Scientist: Which surface does the nanobody cover? The target is a Dabb family protein from Oceanispirochaeta.

Target sequence: MIKHVVMWTLKDKTKAEELKKAIDSMKGKISSLTDIECGINYNENADCDLVLISMHKTRQDLDAYQVDPIHKEVGVLIGGSVSSRHAVDFEY

Starting nanobody: QVQLVESGGGLVRTGGSLRLSCAASGSFTKILAHKWYRQAPGLQREWIATILFNGIIIYASSVEGRFTGSRENEETVYLYLNNLEPEDTAVYYCEVLLRENEKTYWGQGTQVTVSS

Computed backbone of the complex, before any changes:
Amino acid sequence: MIKHVVMWTLKDKTKAEELKKAIDSMKGKISSLTDIECGINYNENADCDLVLISMHKTRQDLDAYQVDPIHKEVGVLIGGSVSSRHAVDFEY
Amino acid sequence: QVQLVESGGGLVRTGGSLRLSCAASGSFTKILAHKWYRQAPGLQREWIATILFNGIIIYASSVEGRFTGSRENEETVYLYLNNLEPEDTAVYYCEVLLRENEKTYWGQGTQVTVSS
């Protein structure tokens, strides 16, 4: 099993709810995506504003998820709204 | 260039309904999303819905269950406002996000007024 964790800072923090809802909307719609959730940071002293955690059965499924048409359209919303991105992929 | 026209606003009583429309026209290749925002006097502009071209529609928690979006075609979307409350009184704006250049365009807005 693979977890894909991405943290972002937002150019405009008021977009956090929209981006969370867009990310969560992919749940159950991509066959290579086992599960997904998005969290909005509540701690004003934290480094990042938004986190995505996705789960995939294999490394190949993570690769397929990242090129899925639904992921690509959500990715355009995210890419236009973020000023930094940090990611960690790990087996569990 | 892209022009946006919002319409369908008006005066309704509490509990009433309205249908807003947003029509894009002009020279563009592909629209990624239509977004709905509103702004009440003295408040910041609030995101309320995003209608993606791929068919995904998402709503702010403040309006989920009461407002419903739909897409007629690439250029035109609707927002159905149901069970309106005085707190929904605002100017409603449409924004269009283009796929290729991340450029956004805004309309002039349509006023929604909900009376007690």
């Amino acid at each position: 099993m693979i977890k894909h964790v991405v943290m972002w800072t937002l150019k405009d923090k008021t977009k956090a709810e929209e981006l969370k809802k867009a990310i969560d909307s992919m749940k159950g719609k991509i066959s290579s995506l086992t599960d997904i959730e998005c969290g909005i940071n509540y701690n004003e002293n934290a480094d990042c504003d938004l986190v995505l955690i996705s789960m995939h059965k294999t490394r190949q499924d993570l690769d397929a998820y990242q090129v899925d048409p639904i992921h690509k359209e959500v990715g355009v919303l995210i890419g236009g709204s973020v000023s930094s991105r940090h990611a960690v992929d790990f087996e569990y | 260039q892209v022009q946006l026209v919002e319409s369908g606003g008006g005066l309704v009583r509490t509990g009433g309904s309205l249908r807003l429309s947003c029509a894009a026209s002009g020279s563009f290749t592909k629209i990624l999303a239509h977004k709905w925002y509103r702004q009440a006097p003295g408040l910041q502009r609030e995101w309320i819905a995003t209608i993606l071209f791929n068919g995904i529609i998402i709503y702010a928690s403040s309006v989920e269950g009461r407002f419903t979006g739909s897409r007629e075609n690439e250029e035109t979307v609707y927002l159905y406002l149901n069970n309106l409350e005085p707190e929904d009184t605002a100017v409603y704006y449409c924004e269009v996000l283009l796929r290729e250049n991340e450029k956004t365009y805004w309309g002039q807005g349509t006023q929604v007024t909900v009376s007690s």

Colleague: It mainly covers two helical stretches, around the target's Glu18 and Glu73. All structures and outcomes here are computer predictions, not measurements. Numbering is sequential along each chain, with no antibody scheme. Each candidate carries substitutions in the binder and is compared with the incumbent, the best design so far.

Scientist: What happens with Thr50 to Lys, Phe53 to Arg, Asn54 to Trp and Ile58 to Gln, all in CDR2?

Colleague: That candidate ranks far worse. Thr50 and Asn54 originally hydrogen-bond to the target's Glu18 and Glu73. Now the model cannot place the binder reliably, so no single substitution can be blamed.

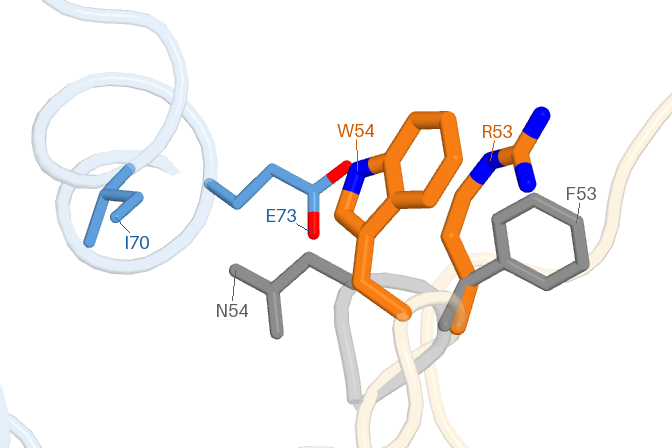
Asn54 to Trp and Phe53 to Arg, overlaid on the earlier pose near target Ile70 and Glu73, with old side chains gray, new ones orange and target residues blue. Each close-up shows one of several predicted models, with close polar atoms joined by dashes; some don't hold up in repeat predictions, and the text doesn't count them.

Scientist: And Leu52 to Phe, Asn54 to Ser and Ile58 to Met, with Leu97 to His in CDR3?

Colleague: The ranking is about level. Leu52 only grazes the target's Leu77, whereas Phe52 rests against Ala22, Glu73 and Leu77. Ser54 preserves the hydrogen bonding to Glu73, Met58 trades Glu18 for Ser25, and His97 meets Leu77. Gains and losses may cancel.

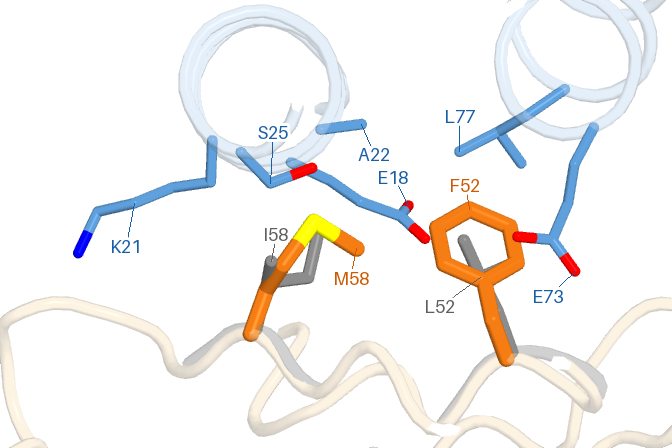
Ile58 to Met and Leu52 to Phe, with target Lys21, Ala22, Ser25, Glu73 and Leu77.

Scientist: What about Ile56 to Lys in CDR2?

Colleague: It is expected to be a much weaker binder. Isoleucine lies loosely by the target's Ser25, Lys29 and Ile70. Lysine hydrogen-bonds to Ser25, but a positive charge near Lys29 is probably unwelcome. The binder's Ser61 also loses a hydrogen bond to target Glu17.

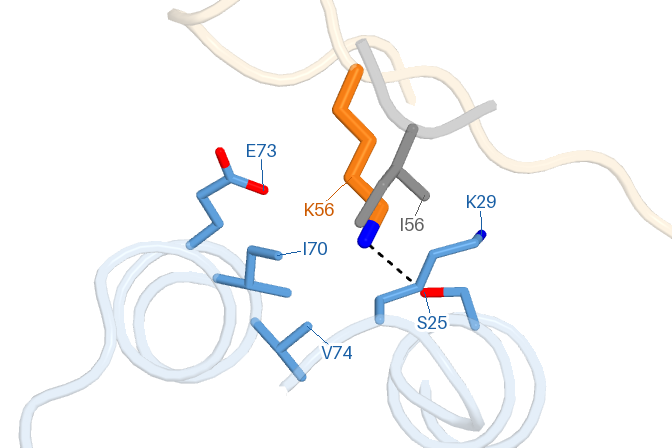
Ile56 to Lys, with target Ser25, Lys29 and Ile70.

Scientist: Ile56 to Phe?

Colleague: This ranks lower. The ring presses on the target's Ser25 and Lys29, while binder Leu32 leaves target Glu73. Hydrophobicity alone seems insufficient here; shape may matter too.

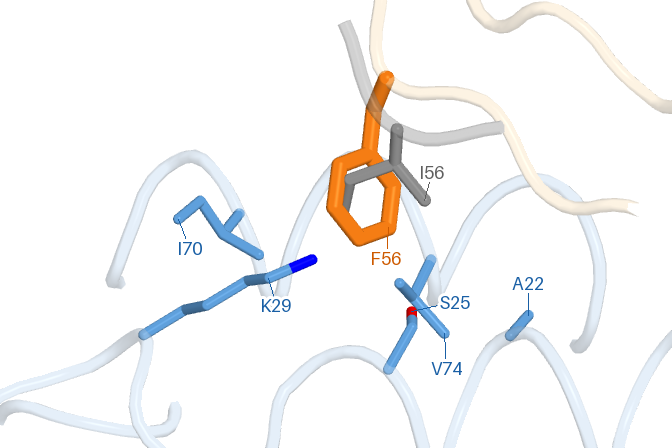
Ile56 to Phe, with target Ser25, Lys29 and Ile70.

Scientist: How does Ile58 to Tyr fare?

Colleague: Worse than the incumbent. Like isoleucine, tyrosine touches the target's Lys21 and Ala22, but it exchanges Glu18 for Leu77. Although binder Glu95 gains a salt bridge to target Lys15, binder Leu32 and Asn54 stop packing against Glu73. The bulky ring may shift the binder.

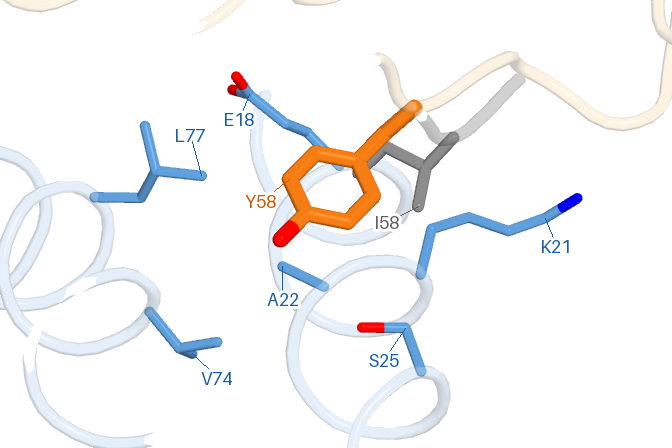
Ile58 to Tyr, with target Glu18, Lys21, Ala22 and Leu77.

Scientist: Lys35 to Arg, in CDR1?

Colleague: The ranking hardly moves. Either positive side chain forms a salt bridge with the target's Glu18 while sitting near the like-charged Lys15.

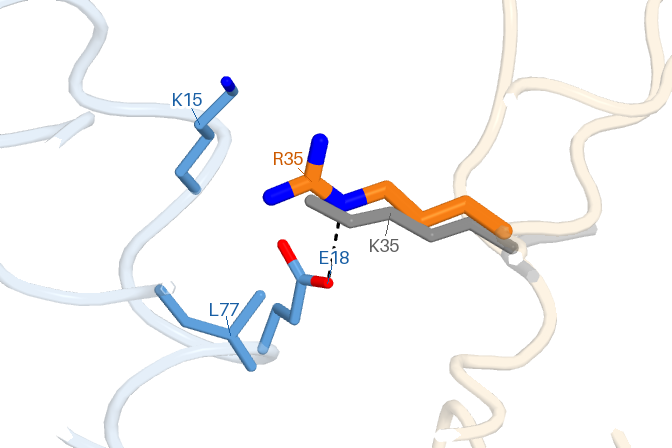
Lys35 to Arg, with target Lys15 and Glu18.

Scientist: Suppose we combine Leu52 to Ile, Phe53 to Leu, Asn54 to Gln and Leu97 to Arg?

Colleague: That is expected to be a weaker binder. Ile52 meets the target's Glu73 and Leu77, the Leu53 backbone hydrogen-bonds to Glu73, and Gln54 reaches Pro69 and Ile70. Arg97 brings charge near hydrophobic Val76 and Leu77, a possible cost, but the contacts don't settle the cause.

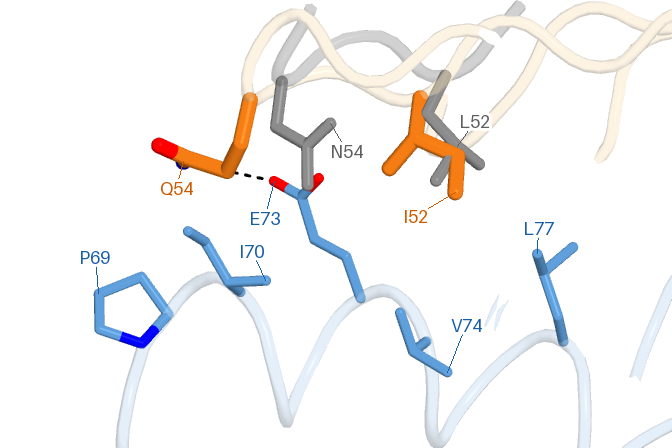
Asn54 to Gln and Leu52 to Ile, with target Pro69, Ile70, Glu73 and Leu77.

Scientist: Glu102 to Ser, in CDR3?

Colleague: It ranks about the same. Glutamate only brushes the target's Gly80 and serine makes no lasting contact, so little seems at stake.

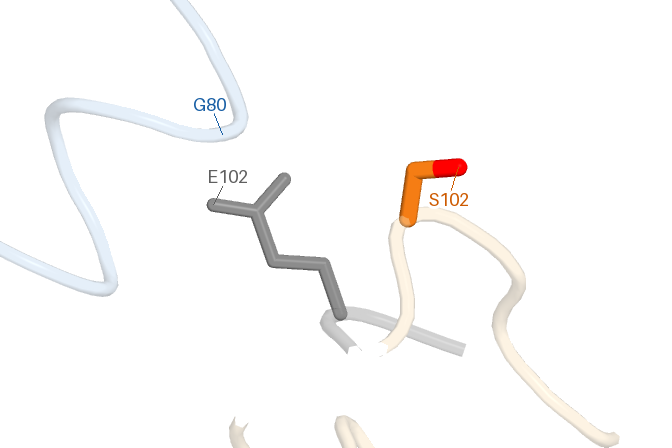
Glu102 to Ser, with target Gly80.

Scientist: Ile58 to Leu?

Colleague: This is effectively a tie. Leucine, an isomer of isoleucine, keeps the target's Lys21 and Ala22 and releases Glu18, apparently at little cost.

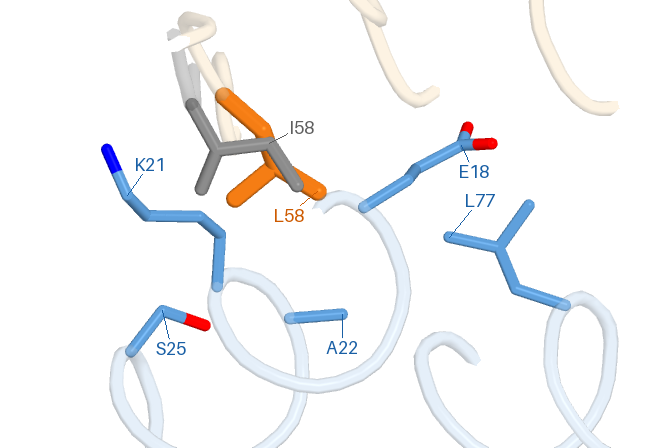
Ile58 to Leu, with target Glu18, Lys21 and Ala22.

Scientist: And Leu52 to Val?

Colleague: It ranks worse. Leucine's light touch on the target's Leu77 disappears, suggesting valine is too short to reach that hydrophobic surface.

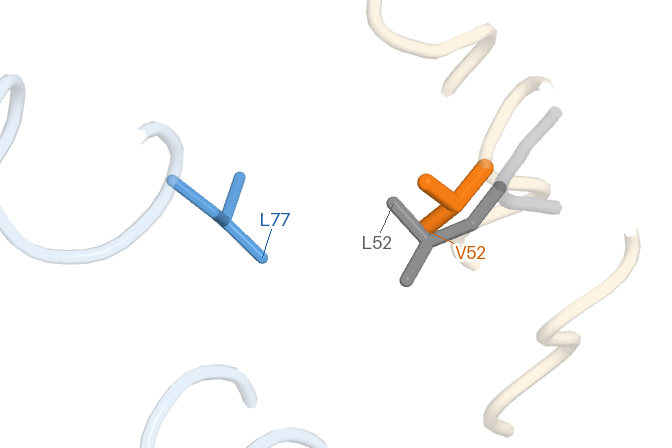
Leu52 to Val, with target Leu77.

Scientist: What does Phe53 to Ser do?

Colleague: It ranks better and becomes the incumbent. The ring hardly engages the target's Glu73, whereas serine hydrogen-bonds to it. A small hydroxyl plausibly suits that carboxylate better.

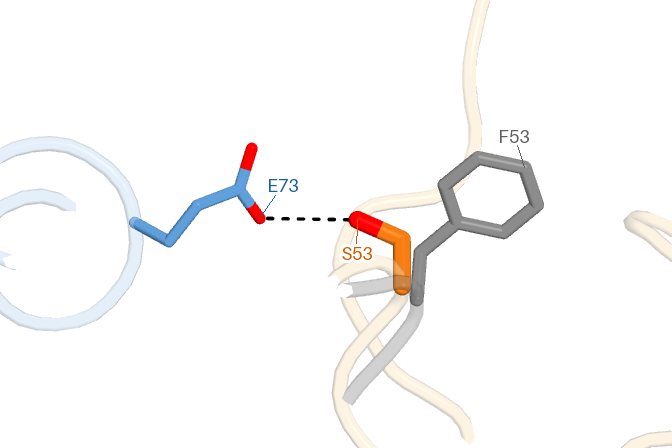
Phe53 to Ser, with target Glu73.

Scientist: Leu32 to Asn, in CDR1?

Colleague: This is expected to be a stronger binder, so it is carried forward with Ser53. Asparagine retains leucine's contact with the target's Val76 and adds hydrogen bonds to Glu73's side chain and backbone, which likely explains the gain. Binder Leu97 also settles against Val76.

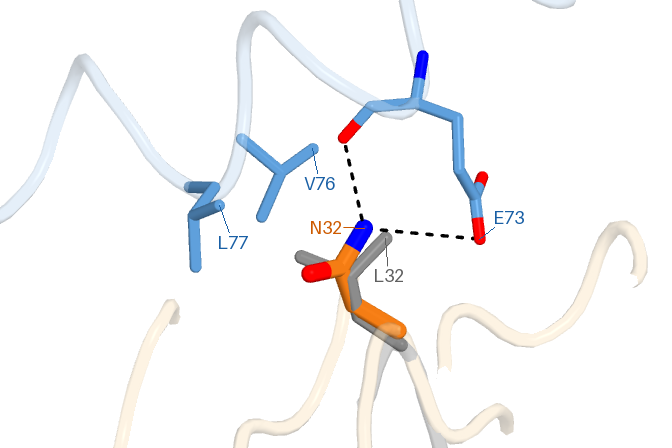
Leu32 to Asn, with target Glu73 and Val76.

Scientist: Now Leu52 to Phe, Asn54 to Ser, Ile57 to Val and Ile58 to Thr?

Colleague: The candidate ranks higher, and the whole set is kept. Leu52 merely skims the target's Val74, while Phe52 nestles among Ala22, Glu73, Val74 and Leu77. Ser54 hydrogen-bonds to Glu73, where Asn54 by now only packs. Val57 makes no stable contact, and Thr58 retains just Lys21. The gain comes despite losses, including binder Arg99's salt bridge to Glu73. Phe52 and Ser54 also appear in an earlier tie, so context probably matters, and neither can take sole credit.

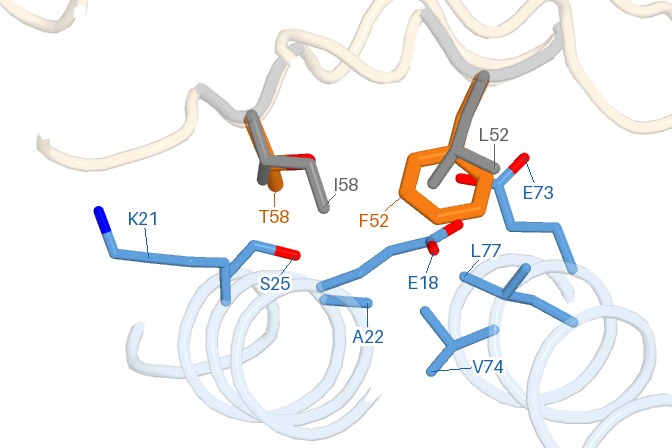
Ile58 to Thr and Leu52 to Phe, with target Lys21, Ala22, Glu73, Val74 and Leu77.

Scientist: How about Thr50 to Asp, Thr58 to Met, Tyr59 to Phe and Glu102 to Arg?

Colleague: Together they rank lower. Met58 adds the target's Ala22, Phe59 keeps the backbone hydrogen bond to Lys21, and Arg102 bonds to Val76's backbone. But Asp50 puts negative charge beside target Glu18, and binder Ser61 loses its bond to Lys21. Repulsion is a plausible cause, though it isn't isolated.

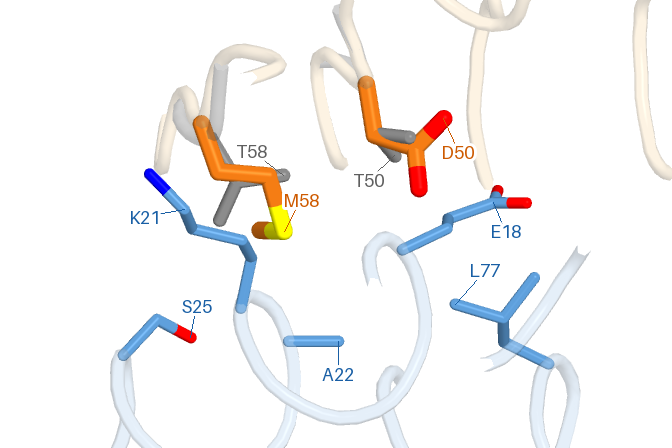
Thr58 to Met and Thr50 to Asp, with target Glu18, Lys21 and Ala22.

Scientist: Leu98 to Met, in CDR3?

Colleague: The ranking is essentially unchanged. Both side chains only just reach the target's Val76, so this position appears peripheral.

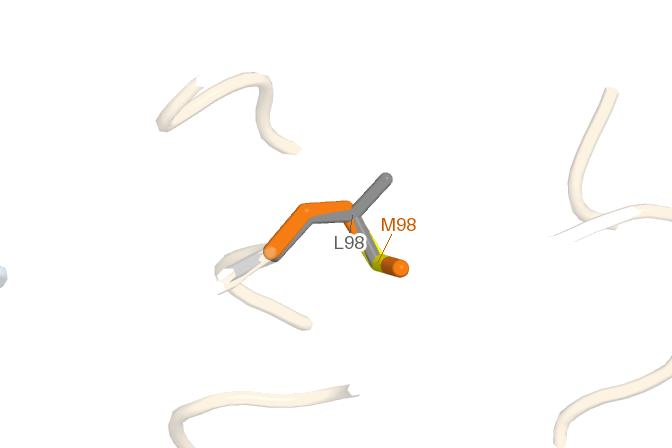
Leu98 to Met, with no target residue close enough to draw.

Scientist: Ser53 to His, Ile56 to Gln, Leu97 to Trp and Leu98 to Phe?

Colleague: That ranks much lower. His53 gives up the hydrogen bond to the target's Glu73, and Gln56 trades packing on Lys29 and Ile70 for a bond to Ser25. Trp97 still covers Val76 and Leu77, while Phe98 makes no consistent contact. Binder Asn32 also loses its hold on Glu73 and Val76, so several losses may add up.

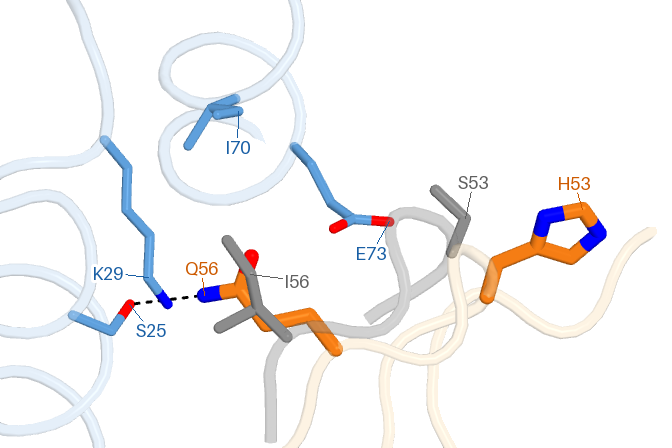
Ile56 to Gln and Ser53 to His, with target Ser25, Lys29, Ile70 and Glu73.

Scientist: Phe52 to Ile?

Colleague: A weaker binder is expected. Isoleucine keeps the target's Glu73 and Leu77 but loses Ala22 and Val74, and binder Ile56 slips off target Ile70. The ring seems better able to span the two helices.

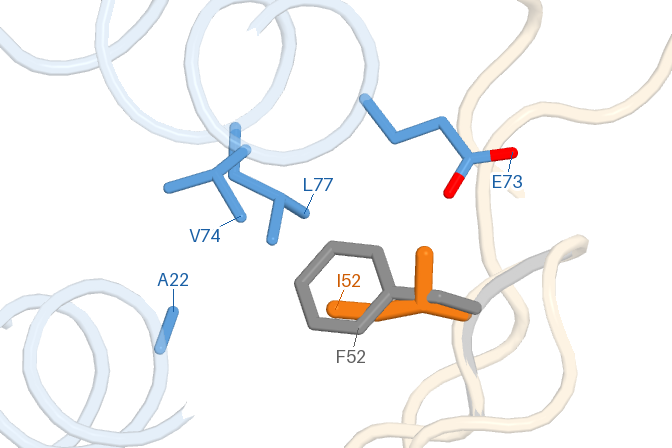
Phe52 to Ile, with target Ala22, Glu73, Val74 and Leu77.

Scientist: And Thr58 back to Ile?

Colleague: It ranks about even, so threonine stays. Isoleucine regains the target's Glu18 and Ala22, and binder Trp47 and Thr50 hydrogen-bond to Glu18, yet these extra contacts bring no clear benefit.

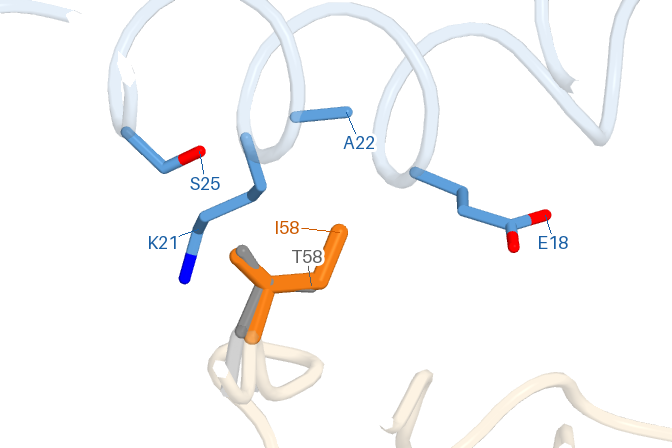
Thr58 to Ile, with target Glu18, Lys21 and Ala22.

Scientist: Which design is best overall?

Colleague: The one carrying Asn32, Phe52, Ser53, Ser54, Val57 and Thr58. It ranks far better than the start, and its interface is predicted with confidence.

Final sequence: QVQLVESGGGLVRTGGSLRLSCAASGSFTKINAHKWYRQAPGLQREWIATIFSSGIVTYASSVEGRFTGSRENEETVYLYLNNLEPEDTAVYYCEVLLRENEKTYWGQGTQVTVSS

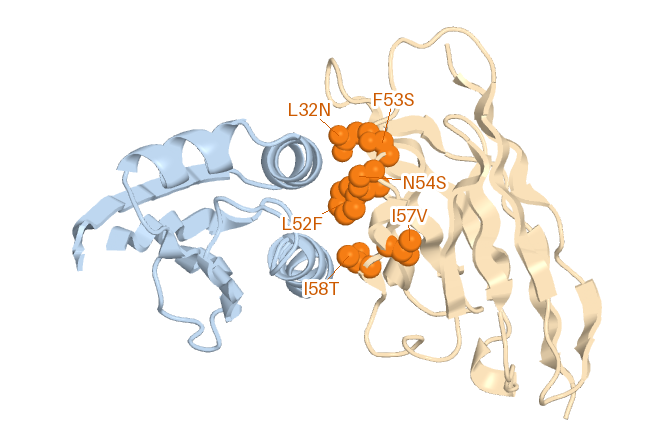
The final complex, with the target pale blue, the binder pale orange and side chains that differ from the start as orange spheres.

Scientist: So what does this target want from a binder?

Colleague: The predictions favor small polar groups around the target's Glu73, supplied by binder Asn32, Ser53 and Ser54. They favor phenylalanine at binder position 52, spanning target Ala22, Val74 and Leu77, and isoleucine at 56, against Lys29 and Ile70. Binder Leu97 covers target Val76 and Leu77.

Along the other helix, lysine or arginine at binder position 35 pairs with target Glu18. Binder Trp47, Tyr59, Ser61 and Glu64 engage target Lys21, with Trp47 and Ser61 also reaching Glu17, though none of these is varied alone. Position 58 tolerates threonine, isoleucine or leucine.

The predictions disfavor valine or isoleucine at binder position 52, lysine or phenylalanine at 56, tyrosine at 58 and, more tentatively, negative charge at 50 beside the target's Glu18.